# Substitutions in a minibinder against a DUF779 domain-containing protein

The target, a DUF779 domain-containing protein from Actinomycetes: MTRSLPADVLDVLDTVLRRDNPVHRALRRQVPHLKICNRCACGCGTAFFELDTTAVERVASAGSRTVVAADAQLYTDEGECVGEVLVFTHDGYLSWLEVCSLSDEVEVTLSAARRWLQSNMDADN

The starting minibinder, 67 residues long: NNNRGRNVVGQFTAERYLFRATVHQGRYFVRVFALLDNGFWELLDVVEVKREEIDAVPLEKARELLQ

Predicted complex (target, then binder):
Amino acid sequence: MTRSLPADVLDVLDTVLRRDNPVHRALRRQVPHLKICNRCACGCGTAFFELDTTAVERVASAGSRTVVAADAQLYTDEGECVGEVLVFTHDGYLSWLEVCSLSDEVEVTLSAARRWLQSNMDADN
Amino acid sequence: NNNRGRNVVGQFTAERYLFRATVHQGRYFVRVFALLDNGFWELLDVVEVKREEIDAVPLEKARELLQ
Repeated sequence: MTRSLPADVLDVLDTVLRRDNPVHRALRRQVPHLKICNRCACGCGTAFFELDTTAVERVASAGSRTVVAADAQLYTDEGECVGEVLVFTHDGYLSWLEVCSLSDEVEVTLSAARRWLQSNMDADN
Repeated sequence: NNNRGRNVVGQFTAERYLFRATVHQGRYFVRVFALLDNGFWELLDVVEVKREEIDAVPLEKARELLQ
């Protein structure tokens, strides 16, 4: 039985992995198979994944390395860059989604990142 | 007075290496990345630093790692 990812994690992954390229397409096929095995204890929203590697194909070329497969900078409504989200893969599988702060003044959580990323997408359209 | 509307987070590039500082719940970290031949960035290391050392310690660590 597969549990749904939390909405903040799912929405951010869907946004950051949206590019029309072979790597992002392959990683998007992994998303329905993800389970969260751990979250950062601080409450920022960083999420660590596990998945059944027999259920999905590995994304080629990374080997046993840990690499950044996708990222996005986080801009407030005022246009200030306050943080970033990073999608890491290990051994060609989604491994964790990290939210990082660049600011002492603005709280940067995955929930905030979700809202800012959605707002930025709407402005681009 | 180095308090722009956001924390000053250093980014330093030397050859194929990228060093990027971030803030996490009042703690500061430098992440070390290497550019791979296929264009991806590999995470090599994460080093905790003090806030006042954000610019200096990453540079010193970079020199140690690149020698």

The site lay across the target's beta strands and neighboring loops. It offered a nonpolar patch around Val68, Phe88 and Trp96, the acidic Glu84 and Glu98, and a loop running from Leu102 to Val108. The starting binder met it with its own strands, making backbone hydrogen bonds to target Thr66, Val68 and Ser101.

Nothing was measured in the lab; all structures and binding outcomes here were predicted by a model. Each variant was built on the best design so far, called the current lead.

Variant 1. Benchmarked against the starting design, Y28H ranked lower for predicted binding. Binder Tyr28, on the third strand, had made a hydrogen bond to target Asp104. The shorter histidine may have been unable to reproduce it, but the variant could not be placed reliably enough to tell.

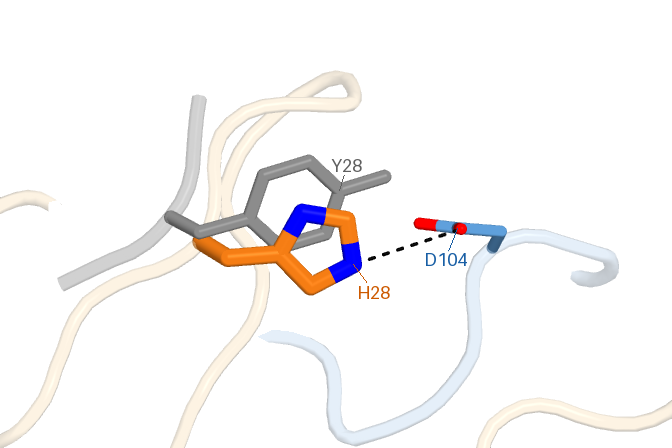
Y28H near target Asp104, with the old side chain in gray, the new one in orange and target residues in blue. In every panel, a dashed line is a polar contact in that particular model; some don't hold up in repeat predictions, and the text doesn't count them.

Variant 2. In simulations of the complex, L43K bound far less favorably than the current lead. Binder Leu43, on the fourth strand, had rested against target Phe88 and Trp96 while its backbone paired with Thr66. No dependable pose emerged for lysine, whose charge probably suited that aromatic surface poorly.

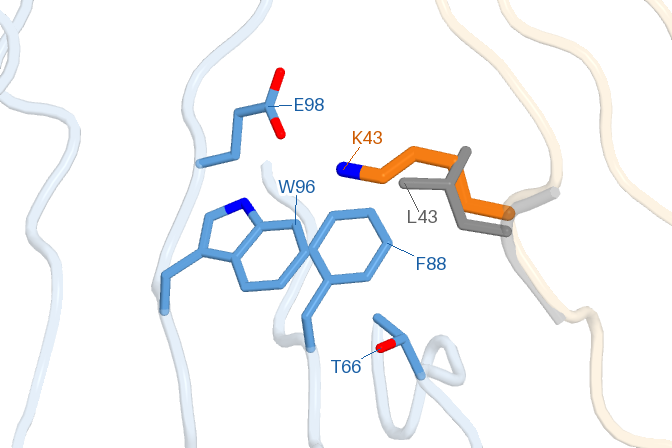
L43K laid onto the earlier pose, with target Thr66, Phe88, Trp96 and Glu98.

Variant 3. Grafting Y28Q onto the current lead loosened its predicted grip and left its placement uncertain. Glutamine, like histidine, can donate a hydrogen bond, so that ability alone seemed insufficient. Tyrosine's long, rigid ring may have been what held a donor within reach of target Asp104.

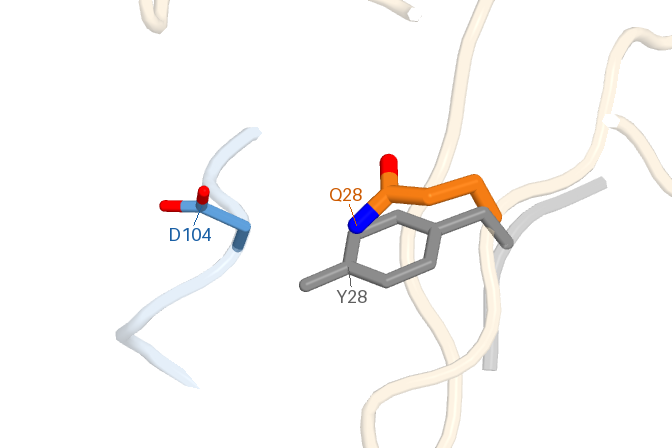
Y28Q beside target Asp104.

Variant 4. For R4K, predicted binding stayed about level, and the lead was kept. Neither arginine nor lysine held a lasting contact with the target from this position in the binder's N-terminal loop, and the exchange preserved the positive charge.

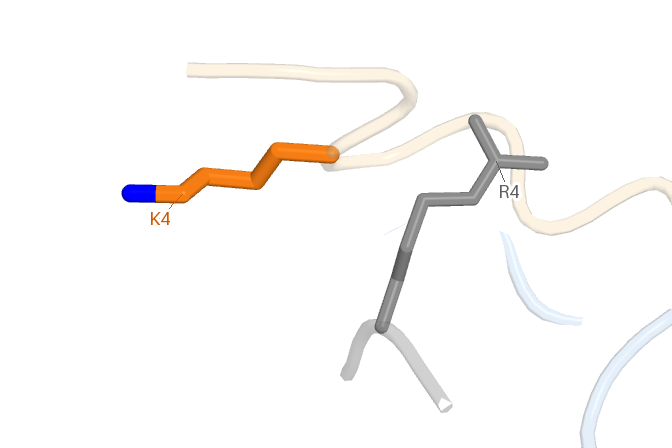
R4K with the old binder laid onto the new pose and no target residue close enough to draw.

Variant 5. N2P strengthened predicted binding and became the current lead. Neither the old asparagine nor the new proline engaged the target consistently, so the contacts did not explain the gain. Proline restricts backbone motion and may have steadied the binder's N-terminal loop.

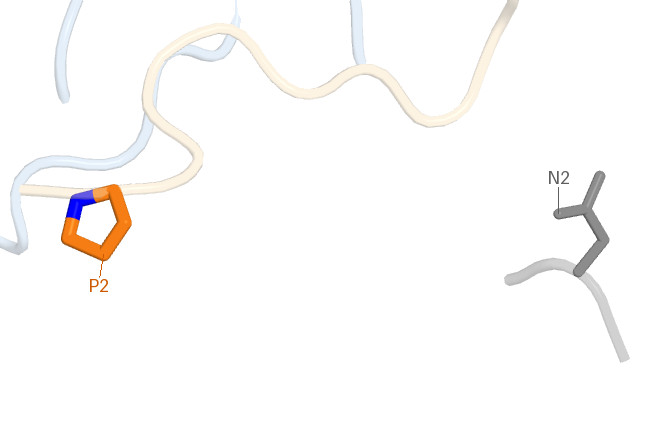
N2P with the old binder laid onto the new pose and no target residue within drawing range.

Variant 6. Against the new lead, R4A ranked about equally for predicted binding and was not kept. In that lead, binder Arg4 touched target Gly79 and hydrogen-bonded to its backbone. Alanine instead used its own backbone to bond with target Gln73. Elsewhere, the backbone of binder Asn1 bonded to target Asp71, and binder Phe40 met target Ser61 and Ala62, with no net benefit.

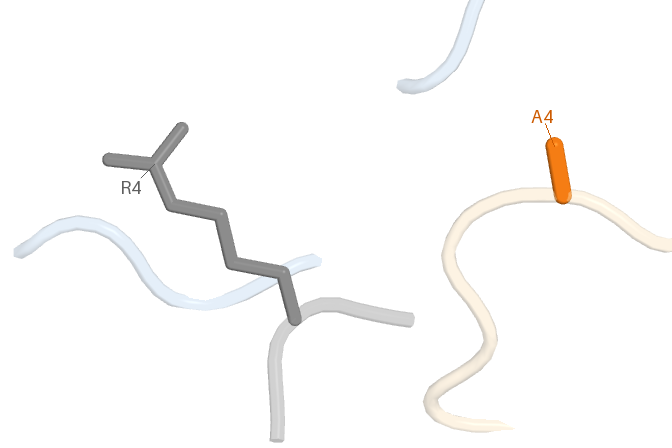
R4A with the old binder laid onto the new pose and no target residue near enough to show.

Variant 7. Simulated again, now alongside Pro2, R4K bound about as favorably as the current lead and was set aside. Lysine gave up the contacts with target Gly79, while binder Arg31 regained a salt bridge to target Glu84 seen in the starting design. As with alanine, the Gly79 contacts appeared dispensable.

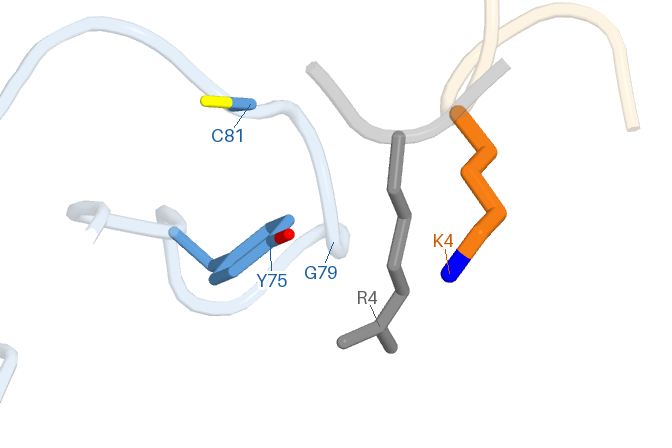
R4K with target Tyr75, Gly79 and Cys81.

Variant 8. Adding G5E left the modelled grip essentially unchanged, so glycine stayed. Binder Gly5, in the N-terminal loop, had no regular partner, whereas glutamate lay against target Glu105. Bringing like charges together may have offset any value in the added contact.

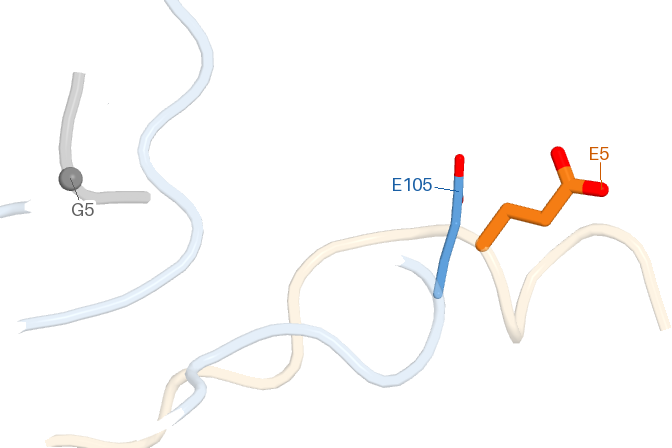
G5E near target Glu105, with the old binder laid onto the new pose.

Variant 9. With F33Y, predicted binding showed no clear movement, and the lead stood. Binder Phe33, on the third strand, had nestled against target Val68 and Phe88. Tyrosine kept only the Val68 contact, suggesting that an aromatic ring there was sufficient and an added hydroxyl tolerable.

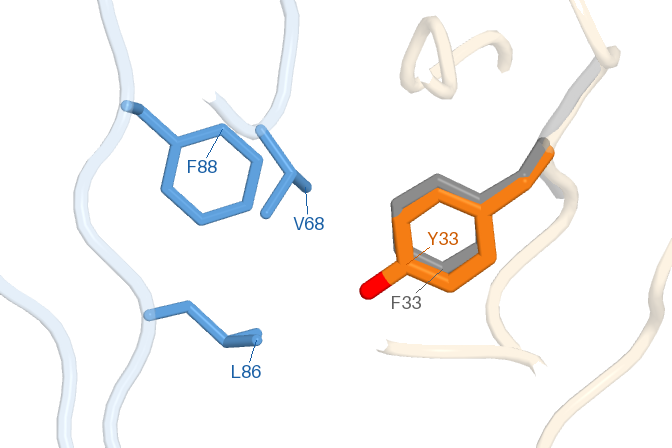
F33Y with target Val68, Leu86 and Phe88.

Variant 10. R31N greatly strengthened predicted binding and was carried forward. Binder Arg31, on the third strand, had formed a salt bridge with target Glu98 and leaned on Cys100, while asparagine made no persistent contact. The binder also shifted. Its Thr22 and His24 left target Cys100 and Cys44, respectively, and its Val23 lost backbone pairing with target Ser101. In exchange, binder Arg6 settled against target Leu102 and bonded through its backbone to Ser103 and Asp104. Removing the long side chain may have allowed a better overall fit.

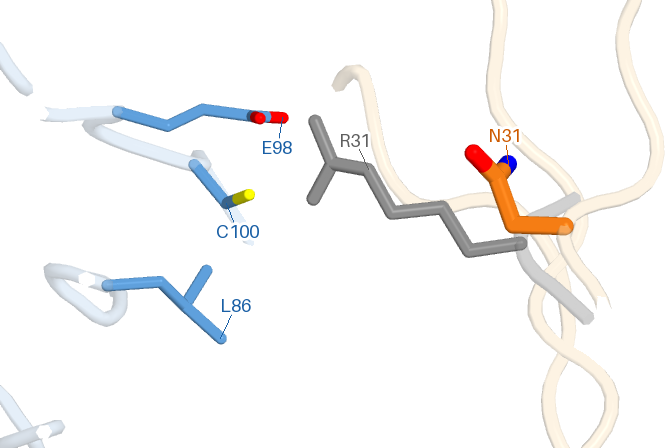
R31N with target Leu86, Glu98 and Cys100.

Variant 11. Compared with this new lead, F33V ranked far lower for predicted binding. Valine lost the ring's contacts with target Val68 and Phe88, although binder Glu42 picked up target Val67. Valine is nonpolar and well suited to strands, but it was probably too short to reach the patch.

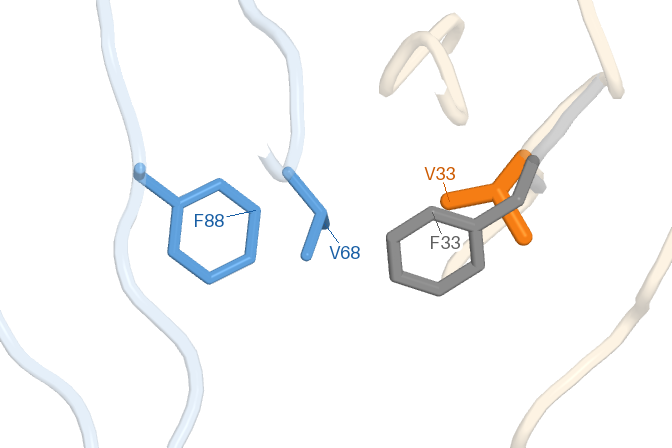
F33V with target Val68 and Phe88.

Variant 12. In the modelled complex, F33P bound far less favorably than the current lead, and its position could not be trusted. Proline removed the ring that had covered target Val68 and Phe88. It also lacks a backbone amide hydrogen, so it may have disrupted the binder's own sheet.

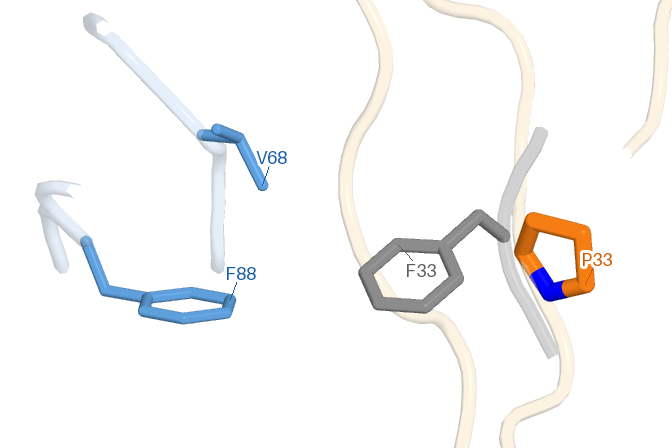
F33P laid onto the earlier pose, with target Val68 and Phe88.

Variant 13. Introducing F33I sharply loosened the predicted grip, leaving no reliable pose to inspect. Isoleucine is larger than valine, but it too branches near the backbone and lacks a flat face. With only tyrosine matching phenylalanine, the surface around target Val68 seemed to require an aromatic ring.

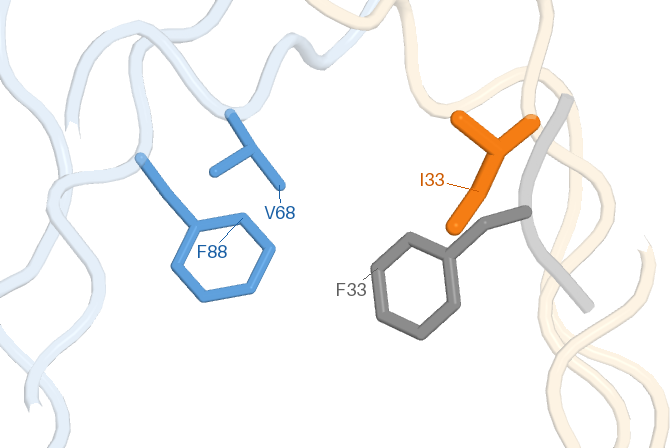
F33I with target Val68 and Phe88.

Variant 14. For L43R, the direction of predicted binding was downward. Arginine preserved the backbone bond to target Thr66 and still touched Trp96, but lost leucine's packing against Thr66 and Phe88. Its flat guanidinium group can lie against aromatic rings, perhaps making it less disruptive than lysine, although that substitution was tested on an earlier lead.

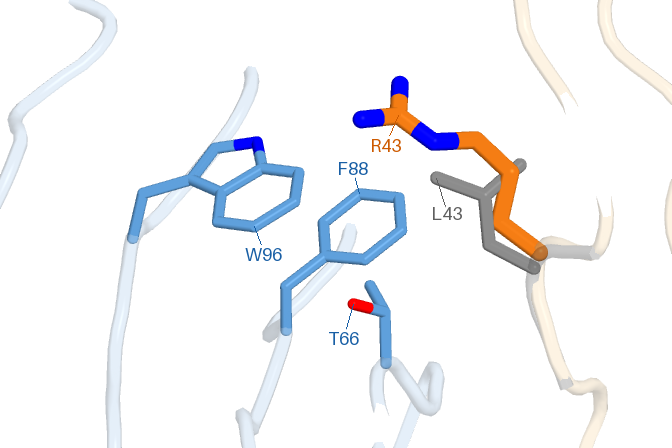
L43R with target Thr66, Phe88 and Trp96.

Variant 15. L36W weakened predicted binding. Binder Leu36, on the third strand, had only grazed target Arg65 and Val67. Tryptophan pressed against Arg65, and binder Trp41 and Glu42 gained target Leu86 and Val67, respectively. However, binder Phe33 lost target Val68, and binder Leu43 lost target Phe88 and Trp96. The extra bulk may have levered these side chains off the nonpolar patch.

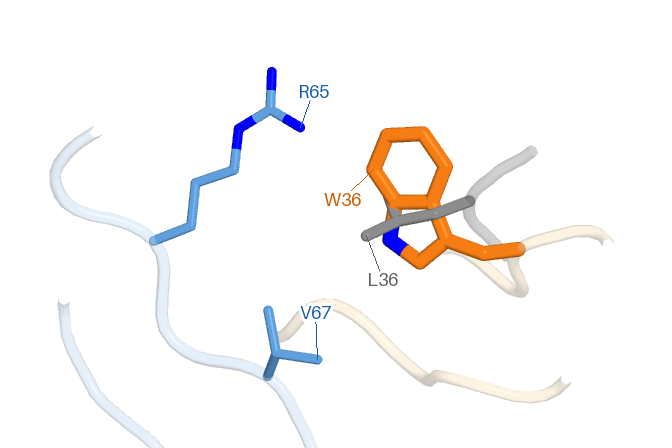
L36W with target Arg65 and Val67.

Variant 16. Set against the current lead, E42D ranked far lower for predicted binding. Binder Glu42, on the fourth strand, had lain along target Arg65 and formed a salt bridge with it. The shorter aspartate kept only the bridge, and neighboring Leu43 came away from target Phe88 and Trp96. New contacts from binder Asn38 to target Ser61 and binder Phe40 to target Ala62 did not compensate. Holding the bridge at shorter reach may have displaced the strand.

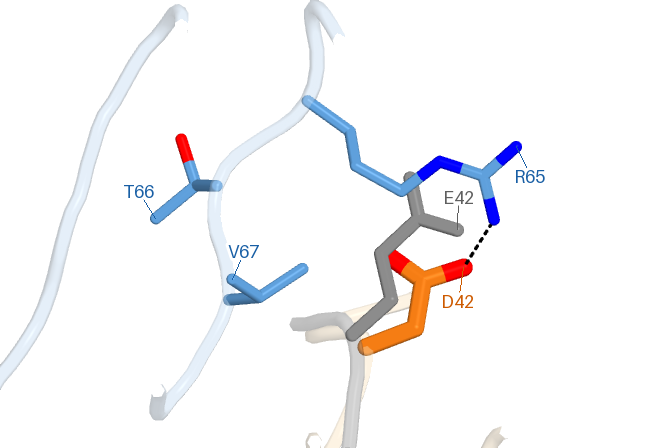
E42D with target Arg65, Thr66 and Val67.

Variant 17. In simulations, R20Y bound far less favorably than the current lead. Binder Arg20, on the second strand, had formed a salt bridge with target Glu84, which tyrosine reduced to a hydrogen bond. Binder Arg6 also lost its backbone bond to target Asp104, though binder Asn38, Phe40 and Glu42 gained contacts. The result suggested that Glu84 was better served by a positive partner.

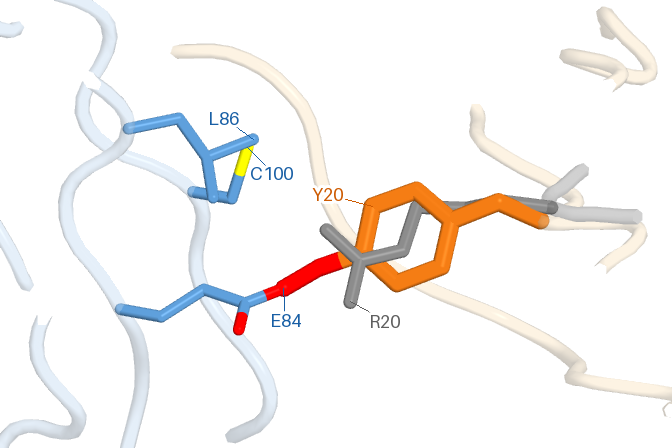
R20Y with target Glu84, Leu86 and Cys100.

Variant 18. Grafting L43I onto the current lead greatly loosened its computed grip. Isoleucine retained the backbone bond and packing with target Thr66 but lost Phe88 and Trp96, and binder Phe33 slipped off target Val68. Added contacts at binder Leu36, Asn38 and Glu42 did not make up the difference. Because leucine and isoleucine are isomers, shape was the likely cause: leucine branches farther out, where it could meet the rings.

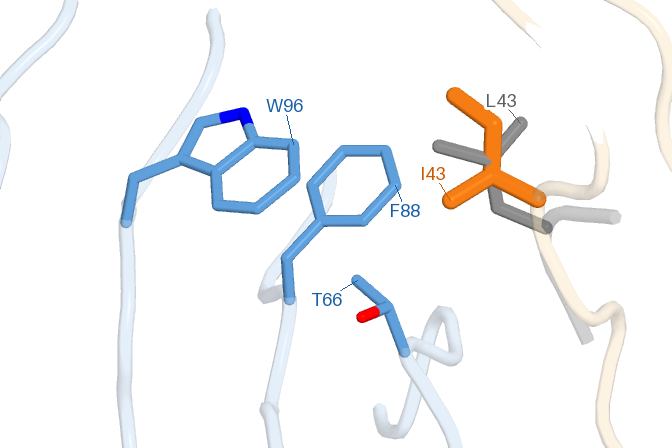
L43I with target Thr66, Phe88 and Trp96.

Variant 19. N7R strengthened predicted binding and became the current lead. Binder Asn7, on the first strand, had hydrogen-bonded to the backbone of target Ser101, whereas arginine formed a salt bridge with Asp104. Binder Arg6 released target Leu102, Ser103 and Asp104, while binder Asn1 met Asp104 and binder Pro2 met target Glu105 and Val106. The added positive charge plausibly helped draw the N-terminus onto this acidic loop.

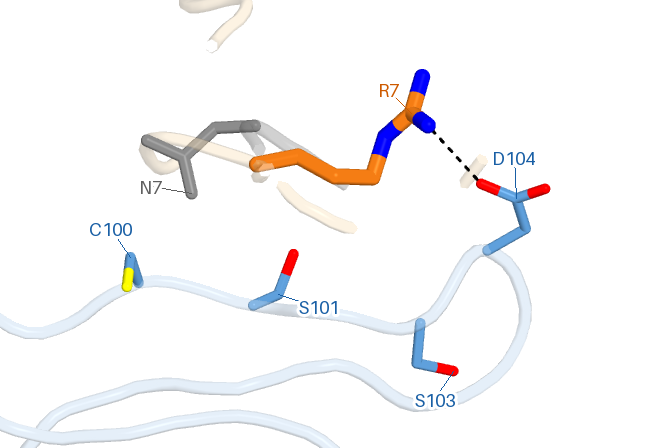
N7R with target Cys100, Ser101, Ser103 and Asp104.

The best design combined N2P, R31N and N7R. It ranked far above the start for predicted binding, with a confidently modelled interface.

Final sequence: NPNRGRRVVGQFTAERYLFRATVHQGRYFVNVFALLDNGFWELLDVVEVKREEIDAVPLEKARELLQ

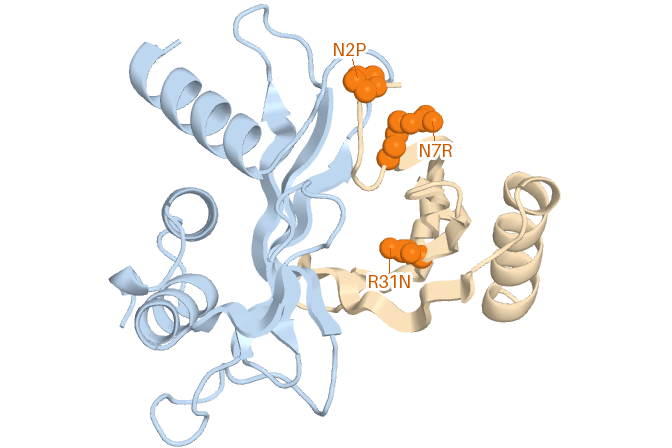
The final complex, with the target in pale blue, the binder in pale orange and side chains that differ from the start as orange spheres.

The predictions favored a binder that fitted the target's nonpolar patch closely. That meant an aromatic ring at binder position 33 against target Val68, and leucine at 43 against target Phe88 and Trp96. Alongside them, the backbones of binder Trp41 and Leu43 paired with target Val68 and Thr66, and binder Phe40 covered target Val23, Val67 and Ala69, although positions 40 and 41 were never varied.

Around that patch, the predictions favored long, complementary charges: binder Arg20 for target Glu84, binder Glu42 for target Arg65, and binder Arg7 for target Asp104. They also preferred proline at binder position 2 and asparagine over arginine at 31, even at the cost of a salt bridge. In the final model, the binder's N-terminus followed the acidic loop, its Arg6 took up target Glu98, and its Arg6 and Val8 paired with the backbone of target Ser101.

The binder substitutions to avoid, by these predictions, were nonaromatic residues at 33, positive charge or branching near the backbone at 43, a shorter acid at 42, tyrosine at 20 and tryptophan at 36. In the starting design, histidine and glutamine were also poor replacements for Tyr28. Matching charge or hydrophobicity was often not enough, and the side chain's reach and shape appeared to matter as well.